A binder for this site has to cover a strand-rich surface of mixed chemistry, where aromatic and aliphatic side chains lie among charges and exposed backbone groups. Burying the oily parts is favorable, but polar groups that lose their water need new partners. The target is a DUF3168 domain-containing protein from Sphingomonadaceae.

Target sequence: MARARHREIRRAALAELKADAPLLAIIPADSIFPQTVPANPAWPLVKTGVLSAVTPVRGACINGAESIFAVHGFTSGVRQGSQLIETAEDHASRIGDAIAVALDGKRLPLEGGGTVRIRWTGAQLLQDAQEAGGYHTVQNFRVRHLS

The starting design is a 66-residue helical minibinder: SREQMERTLAIFNLMDEIQEVLQETGDEEAIYRLIRELLQYIRNVSRQVLRMVIQFLERVFRRLSS

Co-folded model of the target and the binder:
């Protein structure tokens, strides 16, 4: 099959995030979601984004196709009772750093065979609203096939 | 607030859905419907989130124009 294997890549990346001990120290595995987050999720949470092809339109080489995707972290900070013990901004930064470390440089086998390599390409840290409240980190990745 | 976080989550969920439709079918009617839904959520978002939405929509419209 000469198509981009986005489903397998998404599954591999999600499994890697759900198995990363440093990330799980911050975000429970049950709060790390694929593209669609169910109703009424617990905060903080992580979701993966959709994979987008980067090179298939230009190239005839389907096996050399590259893809990009983002992983998002959402938080309102860390509280102990009513006391804010870590701001949403700092907490989102920690979540984002852990996401980046969890995937950067990873070589992941795919269910249908072959291996991909994931590289971190950048991050953004976003305030969810102009008022104080939630923060959101976006961690961007590029994926290429090794085999 | 919880409401603001849910609005931002909804925005990014919809952007992913739009991207998926664009890649899989290119169904313009569905894409415009999803964009209209997306625009209902952008009130009172941060400038940073708004900038990301605008940049995303520019890419979508570029793809639809080609």
């Amino acid at each position: 099959m000469a198509r981009a294997r986005h489903r397998e890549i998404r599954r591999a990346a999600l499994a890697e995030l759900k198995a990363d001990a440093p990330l799980l120290a911050i975000i429970p595995a049950d709060s790390i979601f694929p593209q669609t987050v169910p109703a009424n999720p617990a905060w903080p949470l992580v979701k993966t984004g959709v994979l987008s092809a980067v090179t298939p339109v230009r190239g005839a080489c389907i096996n050399g196709a590259e893809s990009i995707f983002a992983v998002h972290g959402f938080t309102s900070g860390v509280r102990q009772g009513s006391q804010l013990i870590e701001t949403a901004e700092d907490h989102a930064s920690r979540i984002g750093d852990a996401i980046a470390v969890a995937l950067d440089g990873k070589r992941l086998p795919l269910e249908g065979g072959g291996t991909v390599r994931i590289r971190w390409t950048g991050a953004q840290l976003l305030q969810d609203a102009q008022e104080a409240g939630g923060y959101h980190t976006v961690q961007n990745f590029r994926v290429r096939h090794l085999s | 607030s919880r409401e603001q976080m849910e609005r931002t989550l909804a925005i990014f969920n919809l952007m992913d859905e739009i991207q998926e439709v664009l890649q899989e079918t290119g169904d313009e009617e569905a894409i415009y419907r999803l964009i209209r839904e997306l625009l209902q959520y952008i009130r009172n978002v941060s400038r940073q989130v708004l900038r990301m939405v605008i940049q995303f929509l520019e890419r979508v419209f570029r793809r639809l124009s080609s």

Every structure and outcome here reflects a computer model's view of the interface, not a lab result. Each trial makes substitutions in the template, the best design so far, and is compared with it.

## Trial 1: N13T/Q23L/S46K

The N13T/Q23L/S46K variant's predicted engagement with the target fades. On helix 1, position 13 stays marginal, while leucine cannot keep Q23's hydrogen bonds to target L51 and S52. In the loop before helix 3, lysine loses S46's bonds to the backbone of target Q127 and D128. Either loss could be responsible.

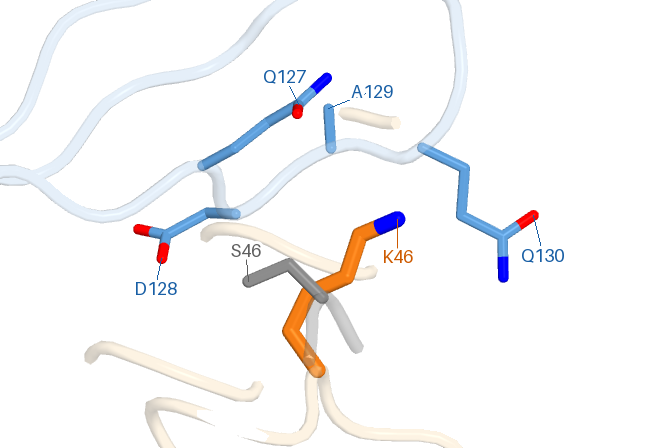
S46K beside target Q127, D128, A129 and Q130, with the old side chain gray, the new one orange and target residues blue. Only one of the repeated predictions is pictured each time, with dashes for its possible hydrogen bonds; the discussion ignores those that don't recur across predictions.

## Trial 2: N13D/Q19R/M52L

Should N13D/Q19R/M52L be made, recognition is expected to deteriorate sharply. In the template, Q19 hydrogen-bonds to target S52, and M52 on helix 3 rests against target Q124 and L126. The variant cannot be placed reliably, so its contacts offer no explanation.

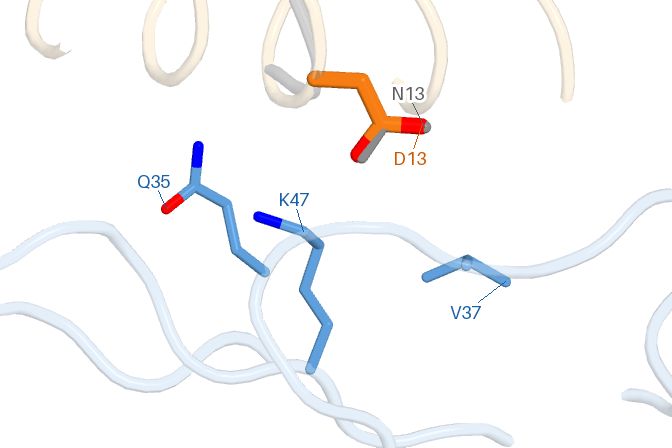
N13D laid onto the template's pose, near target Q35, V37 and K47.

## Trial 3: E6Q/L9M/E17Q/Q48M

In the model, E6Q/L9M/E17Q/Q48M renders the binder far less sticky. The template's L9 sits in a hydrophobic patch of target V37, W43, L45 and F74, and its Q48 hydrogen-bonds to target backbone. Disturbing either might matter, but no dependable complex emerges to check.

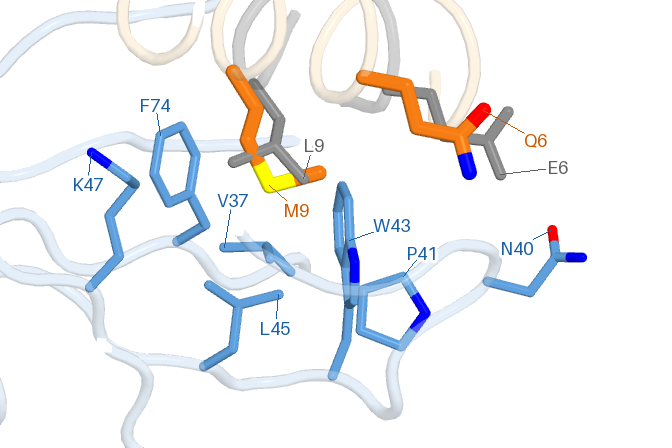
L9M and E6Q with target V37, W43, L45 and F74.

## Trial 4: M52Q

The M52Q variant's predicted engagement remains steady. Glutamine keeps the contact with target L126 and lets go of target Q124, suggesting some latitude here. The template is unchanged.

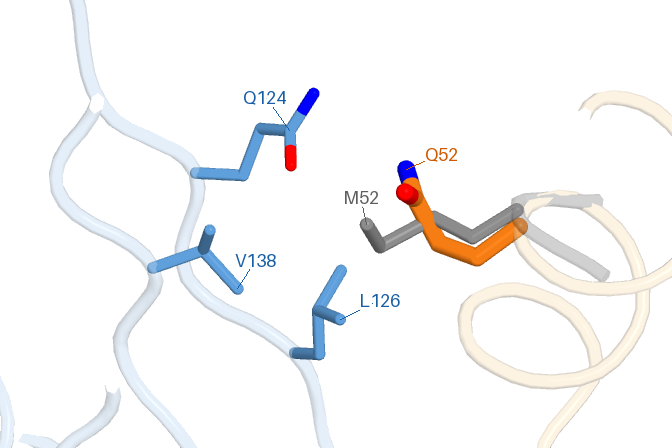
M52Q with target Q124, L126 and V138.

## Trial 5: S46R

With S46R, recognition is predicted to deteriorate. Arginine still bonds to the backbone of target Q127, but the backbone-to-backbone bond with target D128 disappears and the binder shifts. Serine's small size probably lets the two chains draw close.

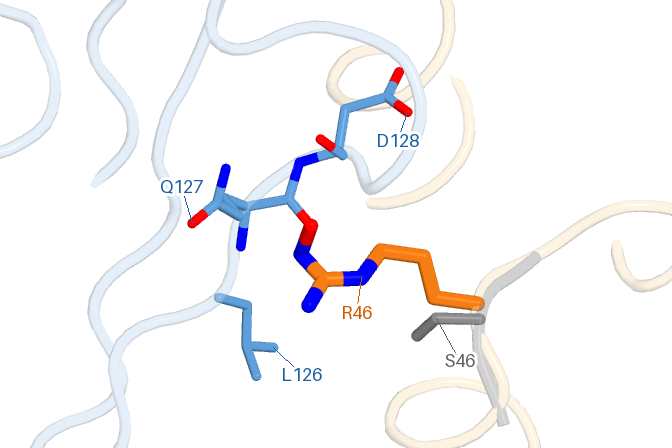
S46R near target L126, Q127 and D128, with the old binder laid onto the new pose.

## Trial 6: Q4V/E6R/T8V/F61D

Q4V/E6R/T8V/F61D makes the modelled binder stickier and becomes the template. V4 and R6 keep their predecessors' contacts with target A129 and W43, respectively. V8 stays against target D128 but gives up threonine's hydrogen bond there and its contact with target F74. Position 61 remains off the interface. Valines may be easier to bury than polar residues, but the contacts do not explain the gain or single out a substitution.

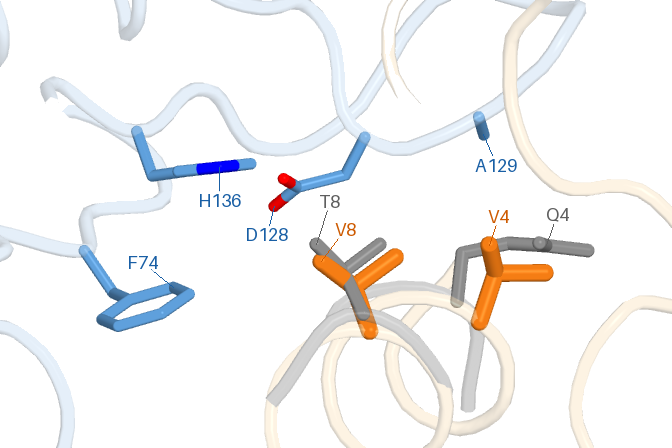
T8V and Q4V with target F74, D128, A129 and H136.

## Trial 7: F12L/Q23M/V45A

Computed engagement falls steeply for F12L/Q23M/V45A. Leucine replaces the ring that lay against target H72 and H136, methionine replaces an amide bonded to target L51, and alanine trims a peripheral loop residue. Losing the ring is a plausible cause, though the variant's placement is too uncertain to tell.

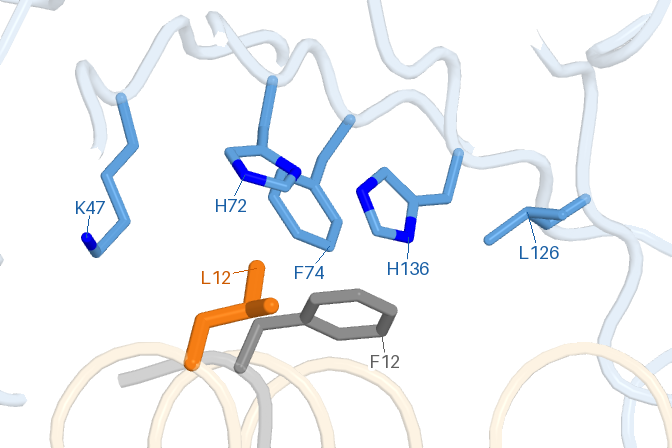
F12L with target H72, F74, L126 and H136.

## Trial 8: Q23N

Should Q23N be made, recognition is expected to improve, so it joins the template. Asparagine, one methylene shorter, keeps the hydrogen bond to the backbone of target L51 while withdrawing from target S52. A less flexible side chain may pay less entropy for the same bond.

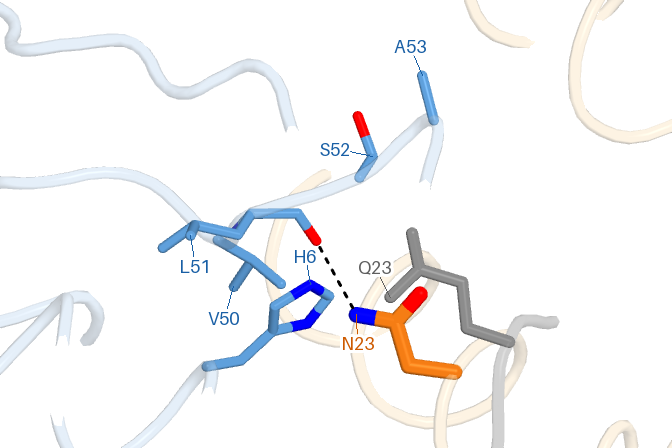
Q23N with target V50, L51 and S52.

## Trial 9: N13M/I42T/N44G

N13M/I42T/N44G renders the binder stickier in the prediction and is carried forward. In the current template, N13 bonds to the backbone of target V37; methionine instead lies across target T36, V37 and K47. G44 preserves a backbone bond to target Q130, and position 42 on helix 2 makes no lasting contact. The added burial may help, although N13M is not tested alone.

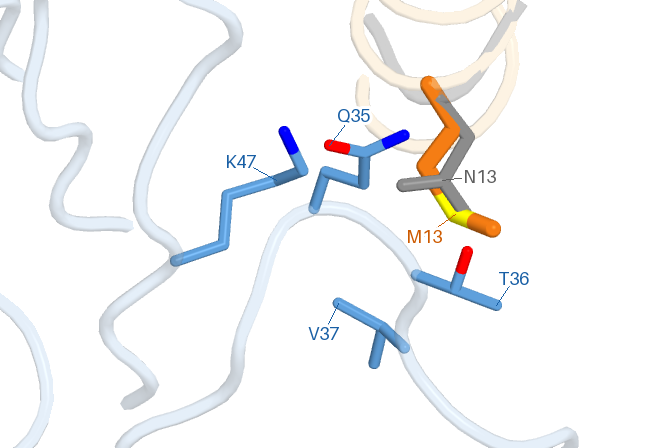
N13M with target Q35, T36, V37 and K47.

## Trial 10: M52Q

On the updated template, M52Q again leaves predicted engagement steady and is not kept. Glutamine holds target L126 but releases target Q124 and V138, while binder V49 meets target D128. Methionine's broader reach appears dispensable.

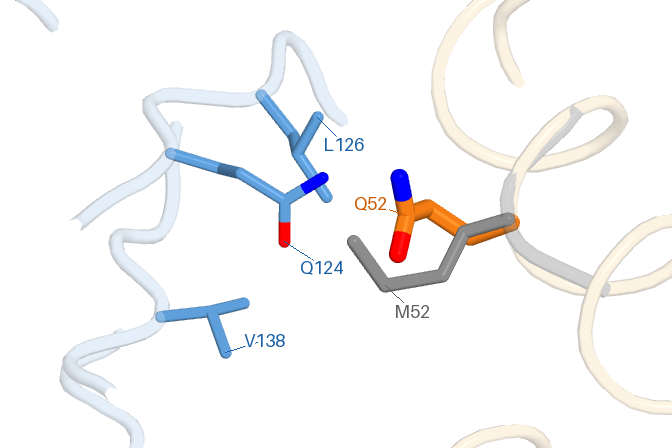
M52Q beside target Q124, L126 and V138.

## Trial 11: L9P/M13Y/E20L/M52F

With L9P/M13Y/E20L/M52F, modelled recognition deteriorates greatly. Proline, which tends to disrupt helices, loses L9's contacts with target V37 and L45. Y13 retains only target T36, and L20 forfeits a salt bridge to target R10. F52 keeps methionine's partners, so the damage probably lies in helix 1.

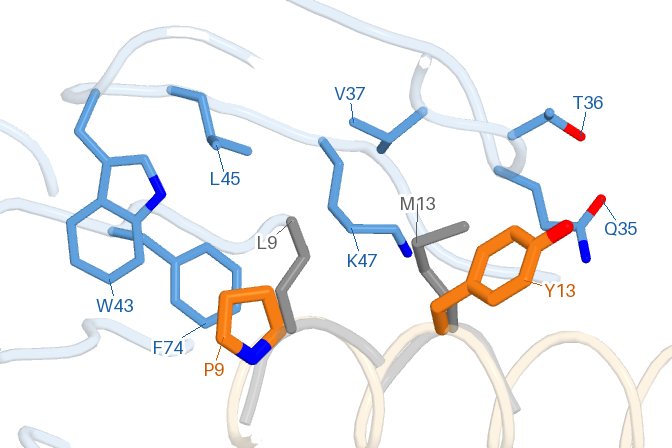
L9P and M13Y with target T36, V37, W43, L45 and F74.

## Trial 12: R2E/Y41N/M52Q

R2E/Y41N/M52Q leaves the modelled binder about as sticky as before, and the template stands. E2 only grazes target W43, position 41 stays off the interface, and Q52 again keeps target L126. Little of consequence seems disturbed.

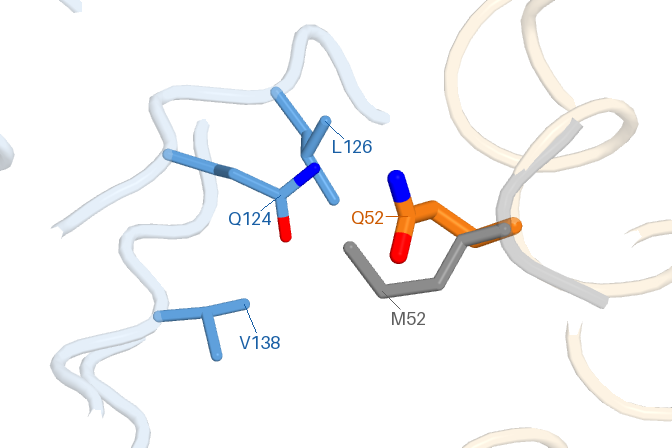
M52Q near target Q124, L126 and V138.

## Trial 13: S1D/G44L/S46Q

The S1D/G44L/S46Q variant's predicted engagement drops sharply. Position 1 remains peripheral, but L44 loses the backbone bond to target Q130, and Q46 loses those to target Q127 and D128. Bulkier side chains plausibly push this binder loop out of register.

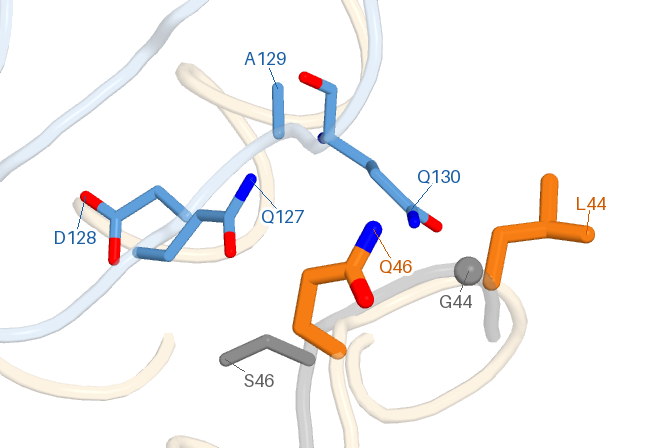
S46Q and G44L with target Q127, D128, A129 and Q130.

## Trial 14: M5S/V8N/L9V

Should M5S/V8N/L9V be made, recognition is expected to worsen. Serine gives up M5's close fit against target W43, S76 and G134, and V9 falls short of target L45. N8 gains hydrogen bonds to target Q127 and H136, but binder G44 and S46 lose bonds. The new polar contacts apparently cannot repay these losses.

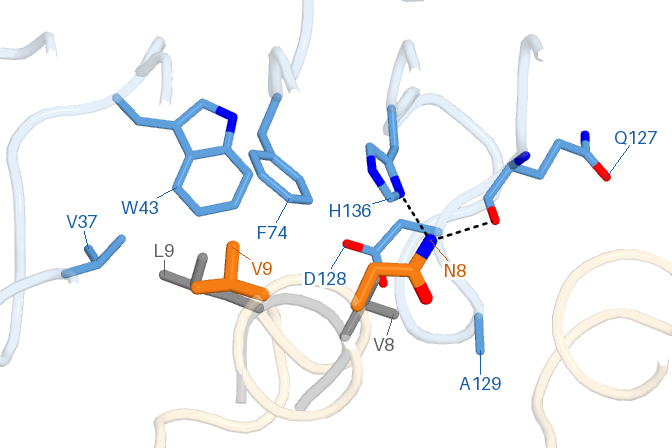
L9V and V8N with target V37, W43, F74, Q127 and H136.

## Trial 15: V4A/D16E/Q48M

V4A/D16E/Q48M makes the binder much less sticky in the model. A4 still meets target A129, and E16 keeps the salt bridge to target K47, but M48 loses the bond to target Q127's backbone. Binder L9 also leaves target L45, and N23 loses its bond to target L51. The longer acid may nudge helix 1, though its effect cannot be separated from the others.

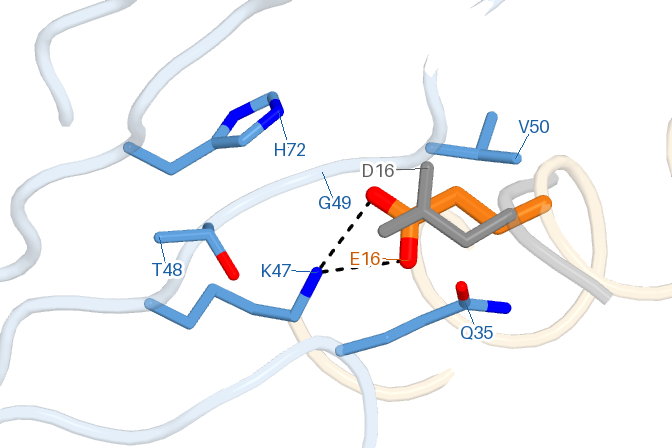
D16E with target Q35, K47, G49 and V50.

## Trial 16: F12W/M13W/D16Q/Q48Y

Predicted engagement fades severely for F12W/M13W/D16Q/Q48Y. The substitutions enlarge three interface residues and remove the charge paired with target K47. Crowding and a lost salt bridge are reasonable guesses, but there is no trustworthy arrangement to inspect.

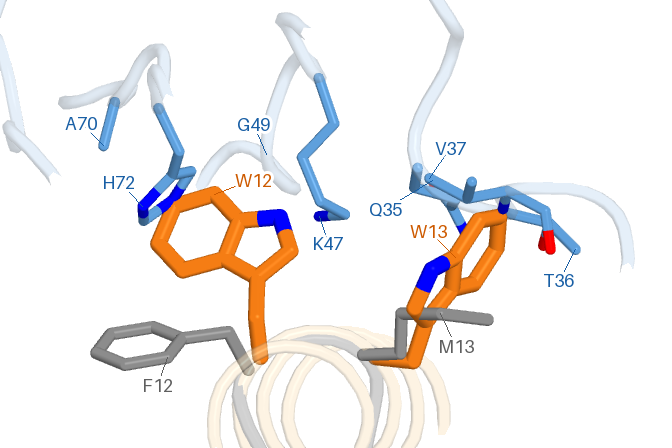
M13W and F12W laid onto the template's pose, near target T36, V37, K47 and H72.

## Trial 17: L9M/G44S/M52E

With L9M/G44S/M52E, computed recognition declines. M9 loses leucine's contact with target V37, and S44 loses the backbone bond to target Q130. E52 gains a hydrogen bond to target Q124, seemingly too little to compensate. Branched leucine may fit the hydrophobic patch better than methionine does.

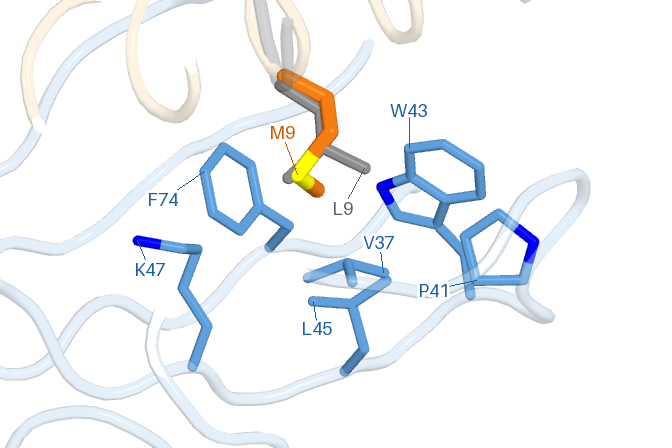
L9M with target V37, W43, L45 and F74.

## Trial 18: S1Q/V4T/V49Y

S1Q/V4T/V49Y is predicted to render the binder less sticky. Where V49 only brushed the surface, tyrosine meets target L126 and D128 and bonds to target H136. Q1 bonds to target A132, and T4 moves from target A129 to D128. Meanwhile, binder R6 and L9 both lose target W43, which may outweigh the additions.

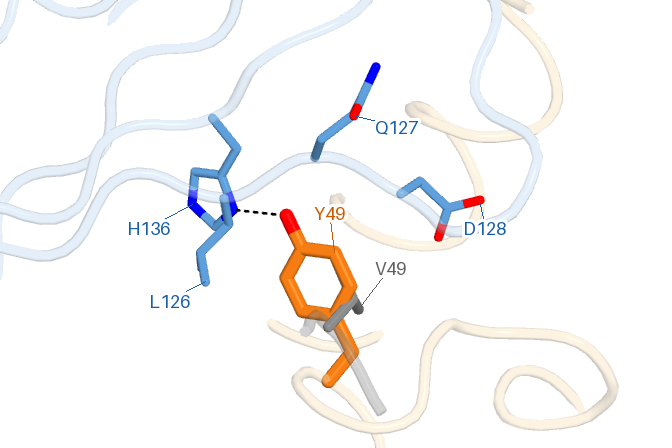
V49Y with target L126, Q127, D128 and H136.

## Trial 19: V4E/L9P/F12M/V49T

The V4E/L9P/F12M/V49T variant's modelled engagement weakens greatly. Proline may distort helix 1 at the hydrophobic patch, while methionine removes the ring facing target H72 and H136. Without a reliable complex, both explanations remain conjecture.

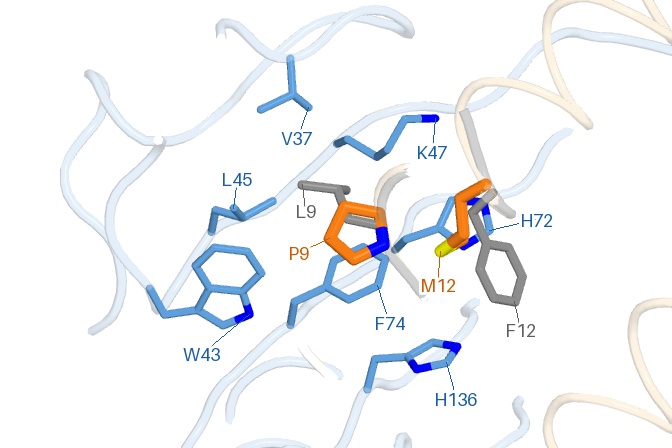
L9P and F12M laid onto the template's pose, near target W43, L45, H72, F74 and H136.

## What this target wants

The best design comes from trial 9 and is predicted to be far better than the start. It carries Q4V/E6R/T8V/N13M/Q23N/I42T/N44G/F61D.

Final sequence: SREVMRRVLAIFMLMDEIQEVLNETGDEEAIYRLIRELLQYTRGVSRQVLRMVIQFLERVDRRLSS

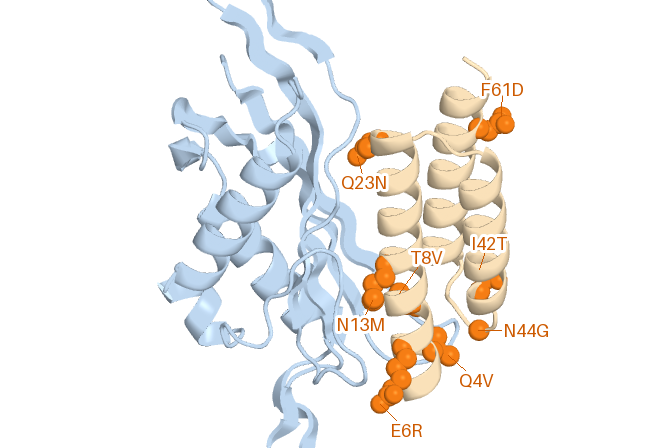
The final complex, with the target pale blue, the binder pale orange and side chains that differ from the start as orange spheres.

The predictions favor a helix that begins with a largely hydrophobic face. Binder M5 and L9 cover the patch around target W43, aromatic F12 meets target H72 and H136, and M13 lies across target T36 and V37, with V4 and V8 at the edge. Farther along, the face turns polar: binder D16 and E20 pair with target K47 and R10, and a short amide at binder position 23 reaches the backbone of target L51. Q23N is the only gain isolated to one substitution; the other helix preferences are inferred from grouped changes.

The predictions also favor a binder loop that hugs the backbone of target Q127, D128 and Q130, with glycine or asparagine at 44, a small serine at 46 and a hydrogen-bonding glutamine just beyond at 48. Binder position 52 accepts methionine or glutamine. Designs fare worse in the model when they include long side chains at 46, proline in helix 1, or trimmed or oversized hydrophobic anchors, and when they add new contacts at the expense of those with target W43 or the target's backbone.